# How a nanobody fits a glyoxalase-family domain, side chain by side chain

The starting design is a 120-residue nanobody set against a glyoxalase/fosfomycin resistance/dioxygenase domain-containing protein from Myxococcota.

Target sequence: MELCLLPVLDPRGAAPFYEQLGFVVVAADDEEVVMERPGLQLVLEKTDALEPDDGKPRLTLRVSLDVLDRVWKRDERDEPTLPGPTLSPEGAFEYRARDPSGNRVRITAPLPEPEGAA

Starting nanobody: QVQLVESGGGLVQPGGSLRLSCAASGFTLSDYDSSWVRQAPGEGFEWVSSITNDGSTYDGDSAKGRFTTSRDDAKNTLYLQMSNLQPEDTGVYYCATYEFPPRSGLEFSWGQGTQVTVSS

Here is the predicted structure of the unmutated complex.
Amino acid sequence: MELCLLPVLDPRGAAPFYEQLGFVVVAADDEEVVMERPGLQLVLEKTDALEPDDGKPRLTLRVSLDVLDRVWKRDERDEPTLPGPTLSPEGAFEYRARDPSGNRVRITAPLPEPEGAA
Amino acid sequence: QVQLVESGGGLVQPGGSLRLSCAASGFTLSDYDSSWVRQAPGEGFEWVSSITNDGSTYDGDSAKGRFTTSRDDAKNTLYLQMSNLQPEDTGVYYCATYEFPPRSGLEFSWGQGTQVTVSS
């Protein structure tokens, strides 16, 4: 089980963003929310201020194409000029999302197959 | 109506070359990202290469150093130039486009495929 500690402004307020990415809450209080998905534990830890943005994703997750599309459509509805999903150098889709605190979260999804098997 | 048509496949000897084409109609290729993928008999799909809407290219491990993906915007056509072909390259080659229209969500188009056979 890998562990990722992620500073956020509001742990409980950030949890729904990560739930849509396949995490479930396993413990919560006002200072942190602990979430899990297969192979990864995520600890949303409260901070009063995020570290300066270095342009790199805080977290990269592989998700289904359906999940990636839903995250994109939500963001596009709110801000239609945002860059959409693109092909990644690894041969997958990628989308560079932001959580409610502004953390960069890179999500990737496999390319679809001709018979719609995905 | 969106359509992709692959062509240029055939039988070639090891070490040979082929150029595959993917002609698009009903939409502008350069507005979207595109890929070449292939399937050998009885196997799953393998990503070969991609070209983004802005013209950047990415190559899978099997393609590096041997295959070149390009796009001719005036002809609305995607190309895969293959060189030094080997029997392992045998399969059906498909082009795909990935459309992200607002409100409609992700749409995906495939061609019918073109057969490449590398055999002595």

Numbering is sequential along each chain, not by an antibody scheme. The binder's Asp33, Ser50 and Tyr98 gather around Leu87 on a target strand. CDR3 covers the target's Phe93 and reaches helical Leu65 and Asp69, while framework aromatics meet the loops around target Glu90 and Pro114.

All structures and binding effects here are computed estimates that await experimental testing. Each mutant is built on and compared with the reference, the best design so far.

## Around the target's Leu87 and Phe93

With L106D in place, the binder is predicted to underperform the reference. In CDR3, Leu106 rests on the target's Leu65 and Phe93, and its backbone hydrogen-bonds to Asp69. Aspartate keeps no steady contact, plausibly because its charge suits neither the greasy pair nor their acidic neighbor.

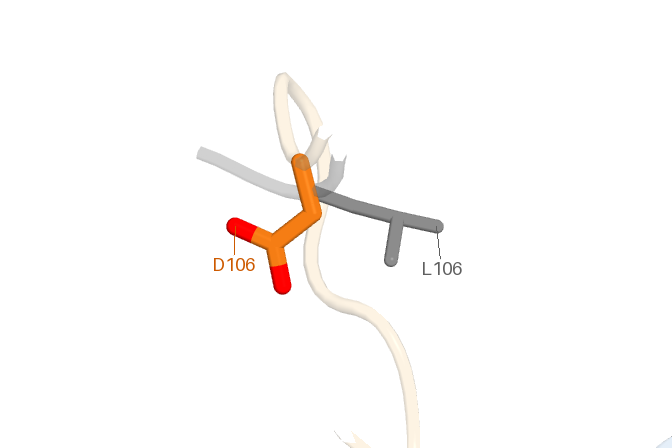
L106D in the mutant's pose, with the old side chain gray and the new one orange; target residues, blue in other close-ups, are too distant to appear. Throughout, dashed lines are the polar contacts of just the one model drawn; the text goes by what most predictions agree on, which may be fewer bonds.

Owing to Y58S, the modelled complex weakens sharply. Tyr58 in CDR2 lies against the target's Ser88 and Pro89. The mutant cannot be placed with confidence, which suggests that the broad ring helps seat the binder.

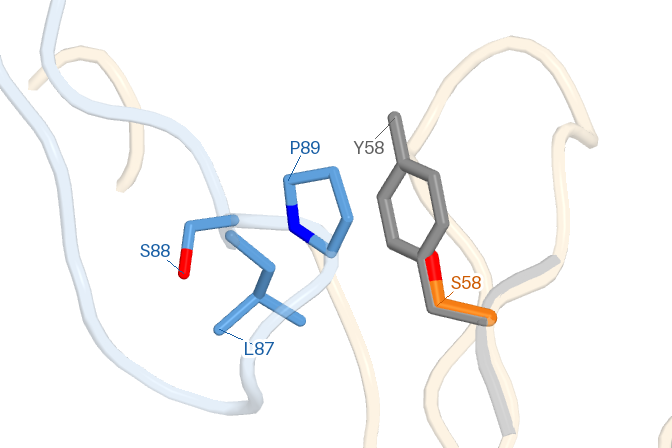
Y58S overlaid on the earlier pose, beside target Leu87, Ser88 and Pro89.

Benchmarked against the reference, S34M+S35V ranks lower for predicted binding. In CDR1, residue 34 only grazes target Leu87 either way, while Val35 presses on Leu87 and Leu111, which serine hardly reaches. The binder's Tyr58 loses target Ser88. Crowding is possible, but neither substitution is isolated.

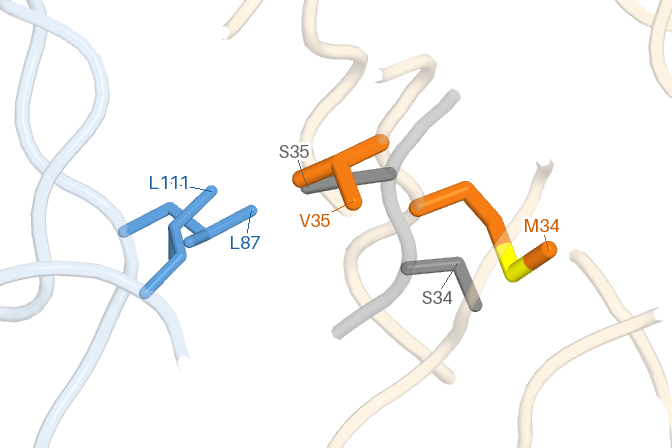
S34M+S35V with target Leu87 and Leu111.

Relative to the reference, F100L is expected to bind worse. Leucine keeps this CDR3 position's contacts with target Pro85 and Phe93 and adds Thr86. The contacts don't explain the drop, though a flat ring may fit better here.

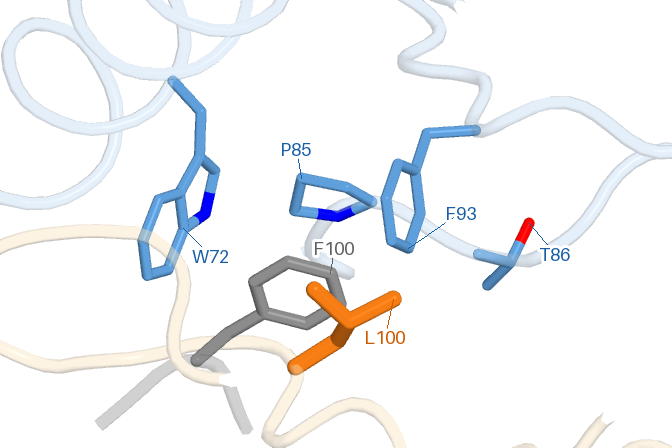
F100L with target Trp72, Pro85, Thr86 and Phe93.

With D33M+P101Y, the binder is predicted to outbind the reference, and both substitutions carry forward. Met33 in CDR1 trades a hydrogen bond to the target's Leu87 backbone for packing across Thr86 and Leu87. In CDR3, Tyr101 brushes target Trp72 and Lys73, where proline had no steady partner. The binder's Pro102 also gains target Glu76, and Leu106 gains Pro112. This mutant alone cannot apportion the credit.

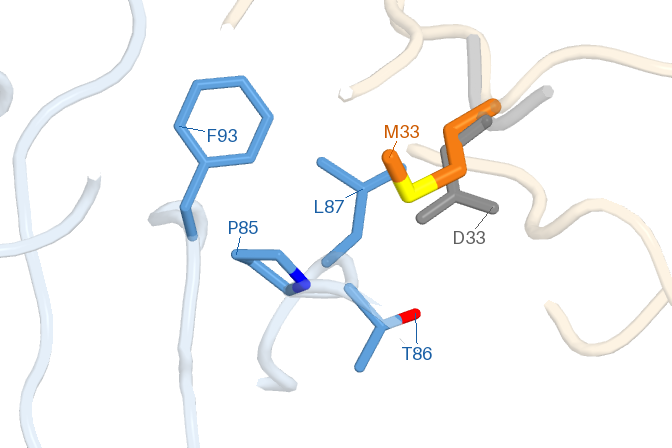
D33M with target Pro85, Thr86, Leu87 and Phe93.

## CDR3, from the strands to the helical face

After Y98W, the modelled complex holds about as well as before, so Tyr98 stays. Both rings touch the target's Leu87, Phe93, Leu111 and Pro112, and the binder's Phe100 picks up target Leu65. This hydrophobic patch seems to accept either aromatic.

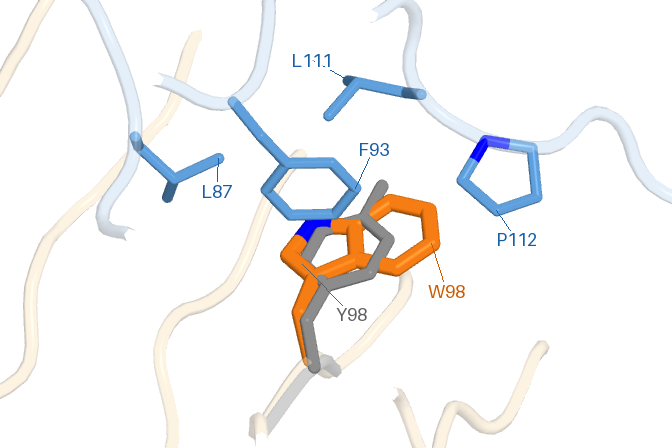
Y98W with target Leu87, Phe93, Leu111 and Pro112.

Set against the reference, Y98W+S104G ranks lower for computed binding. Trp98 keeps the same partners and residue 104 still skims target Lys73, but the binder's Trp110 loses target Pro112. Since Y98W alone is neutral, suspicion falls on glycine, which may loosen the loop.

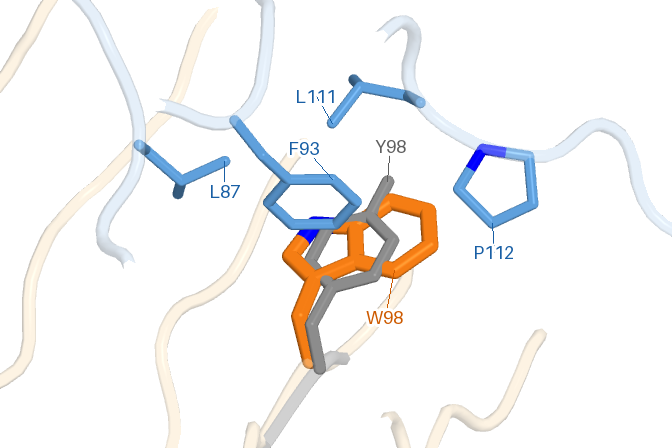
Y98W in the double mutant, with target Leu87, Phe93, Leu111 and Pro112.

Compared with the reference, L106F is expected to bind about the same, and it is not kept. Phenylalanine retains target Leu65, Phe93 and Pro112 and adds a backbone hydrogen bond to Asp69. The binder's Phe100 gains target Leu65 and Asp69, while its Trp110 loses Pro112. Given the aspartate result, hydrophobicity seems to matter more here than exact shape.

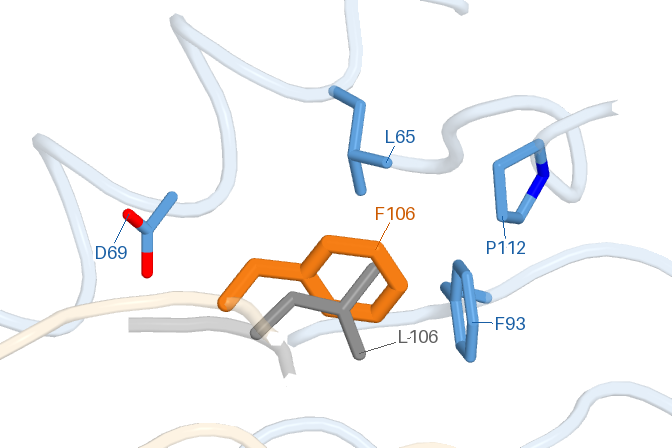
L106F with target Leu65, Asp69, Phe93 and Pro112.

With G105P in place, the binder beats the reference in the prediction and replaces it. Gly105 grazes target Asp69 and Lys73, whereas proline has no lasting contact. However, the binder's Phe100 gains target Leu65 and Asp69, and its Tyr101 backbone bonds to Lys73. Proline may stiffen CDR3 in a shape that presents its neighbors well.

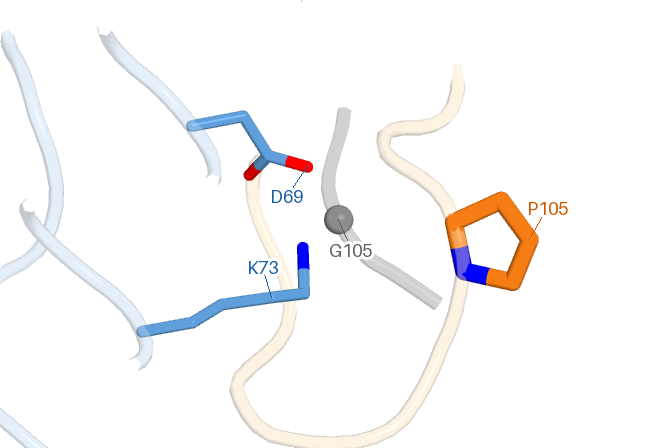
G105P with target Asp69 and Lys73.

## The hydrophobic center and its rim

S35I weakens the modelled complex greatly. The binder's small Ser35 lightly touches target Leu87 and Leu111. Isoleucine settles on Leu111, and the binder's Tyr98 loses that contact. As with valine earlier, a branched side chain here may disturb better contacts nearby.

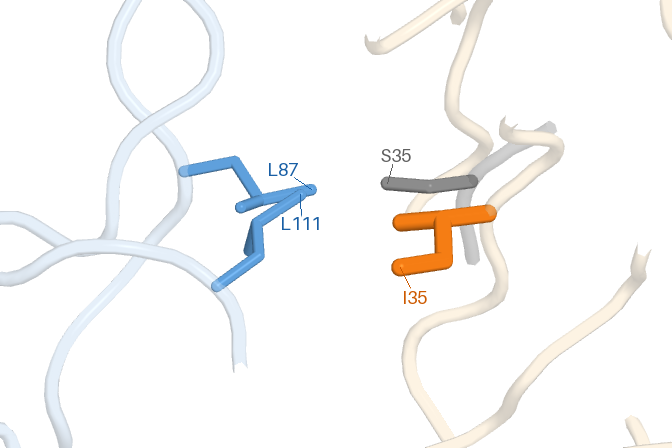
S35I with target Leu87 and Leu111.

Benchmarked against the reference, F100L+Y101Q ranks far lower for predicted binding. The binder's Phe100 now spans target Leu65, Leu68, Asp69, Trp72, Pro85 and Phe93, and leucine keeps only Pro85 and Phe93. Gln101 lacks the backbone bond to target Lys73. Losing hold of the helical face probably outweighs the packing gained by binder Trp47, Phe108 and Trp110, though each substitution's share is unknown.

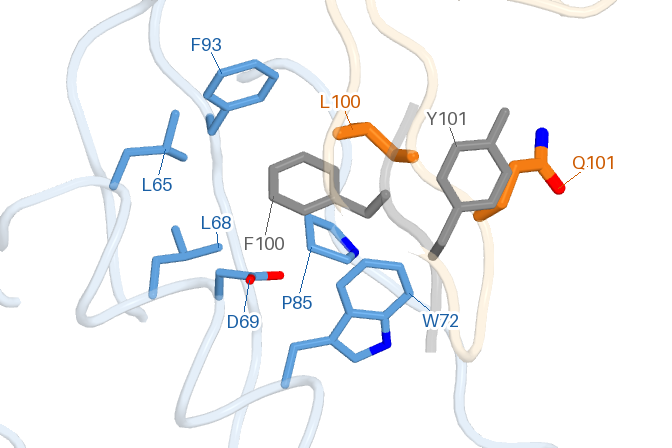
F100L+Y101Q with target Leu65, Leu68, Asp69, Trp72, Pro85 and Phe93.

Relative to the reference, T52D is expected to bind much the same, so Thr52 stays. Either residue at this CDR2 position leans on target Leu87. The binder's Met33 gains target Phe93, while its Arg103 loses a salt bridge to Glu76, and these changes may cancel.

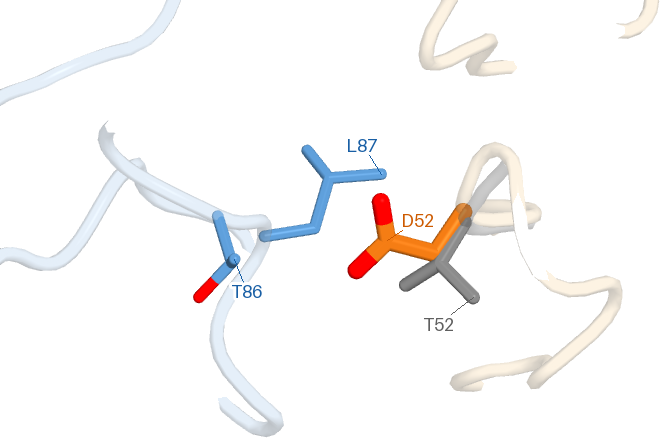
T52D with target Thr86 and Leu87.

Carrying Y98L, the binder is predicted to fall far short of the reference. Tyr98 links the target's Leu87, Phe93, Leu111 and Pro112, and with leucine no reliable pose emerges. Since tryptophan is tolerated, the patch seems to need a large ring as well as hydrophobicity.

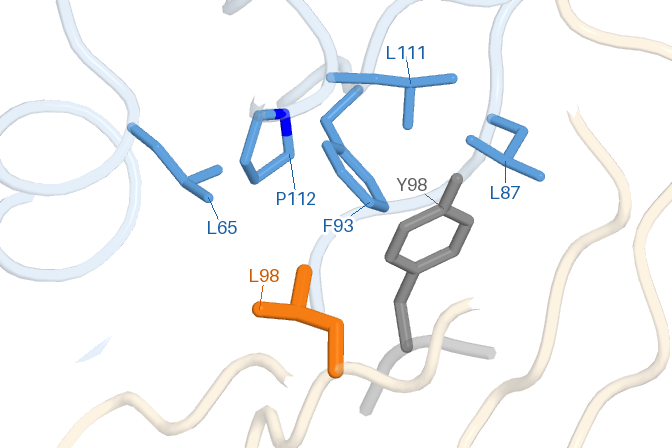
Y98L with target Leu65, Leu87, Phe93, Leu111 and Pro112.

## Along CDR3 and CDR1

Owing to S104T, the computed complex weakens. Residue 104 keeps its backbone hydrogen bond to target Lys73, but the binder's Tyr101 loses its own, even as Trp110 regains target Pro112. Glycine also fares worse here, so serine may best suit the loop's shape.

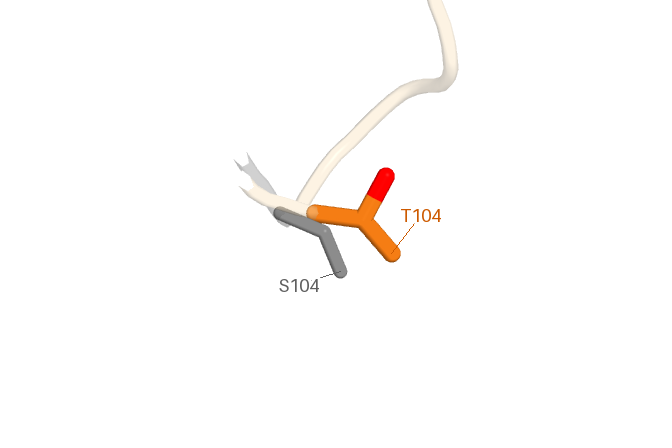
S104T, with no target residue near enough to draw.

Against the reference, the reversion M33D ranks lower for predicted binding. Aspartate restores the bond to the target's Leu87 backbone but gives up Pro85 and Thr86, and the binder's Phe100 loses target Leu68. This isolates a benefit of Met33, probably its broader nonpolar cover.

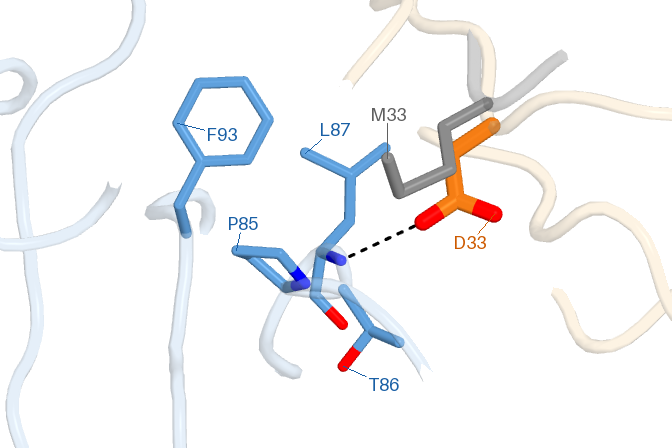
M33D with target Pro85, Thr86, Leu87 and Phe93.

E99K is expected to bind better than the reference, and it carries forward. Neither side chain at this CDR3 position steadily touches the target. The binder's Met33 gains target Phe93, however, and its Phe108 gains Glu113 and Pro114. A positive charge may suit this acid-rich surface, though no direct contact shows that.

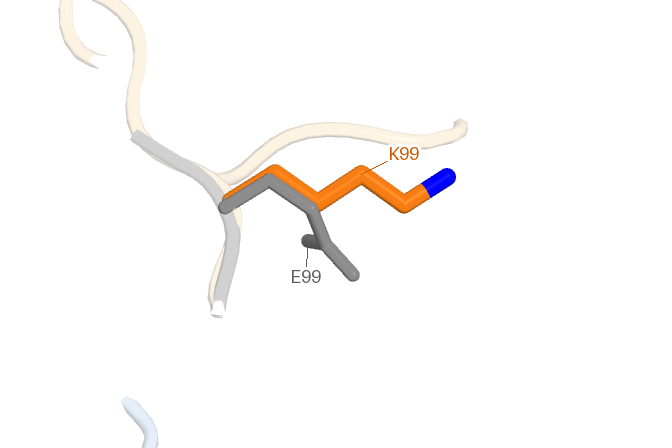
E99K, with no target residue close enough to appear.

With the reversion Y101P, the binder is predicted to underperform the reference. Proline only brushes target Trp72 and Lys73, and the backbone bond to Lys73 disappears. Binder Met33, Thr52 and Phe108 lose target Pro85, Leu87 and Glu113 respectively, although binder Tyr94 gains Pro114. Such scattered changes suggest that the whole nanobody shifts.

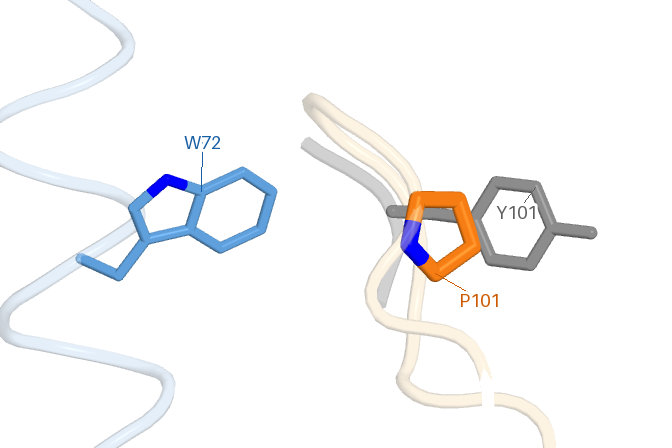
Y101P with target Trp72.

## The whole interface

The best design combines D33M+E99K+P101Y+G105P. It ranks far above the start for predicted binding, and its interface is modelled with confidence.

Final nanobody: QVQLVESGGGLVQPGGSLRLSCAASGFTLSDYMSSWVRQAPGEGFEWVSSITNDGSTYDGDSAKGRFTTSRDDAKNTLYLQMSNLQPEDTGVYYCATYKFYPRSPLEFSWGQGTQVTVSS

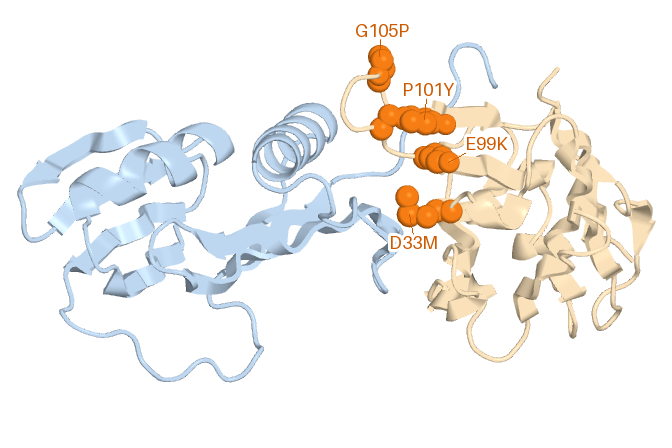
The final complex, with the target pale blue, the binder pale orange and the side chains that differ from the start as orange spheres.

The predictions favor a binder anchored by aromatics: Tyr58 on the target's Leu87 to Pro89, tyrosine or tryptophan at 98 across Leu87, Phe93, Leu111 and Pro112, and Phe100 bridging Phe93 and the helical face. Around these, they prefer methionine at binder position 33 and leucine or phenylalanine at 106. Within CDR3 they favor Tyr101 and Ser104, whose backbones bond to target Lys73, along with Lys99 and Pro105, which seem to act indirectly.

They argue against shrinking the aromatic anchors, placing aspartate at binder position 33 or 106, adding branched bulk at 35, putting glycine or threonine at 104, or returning proline to 101.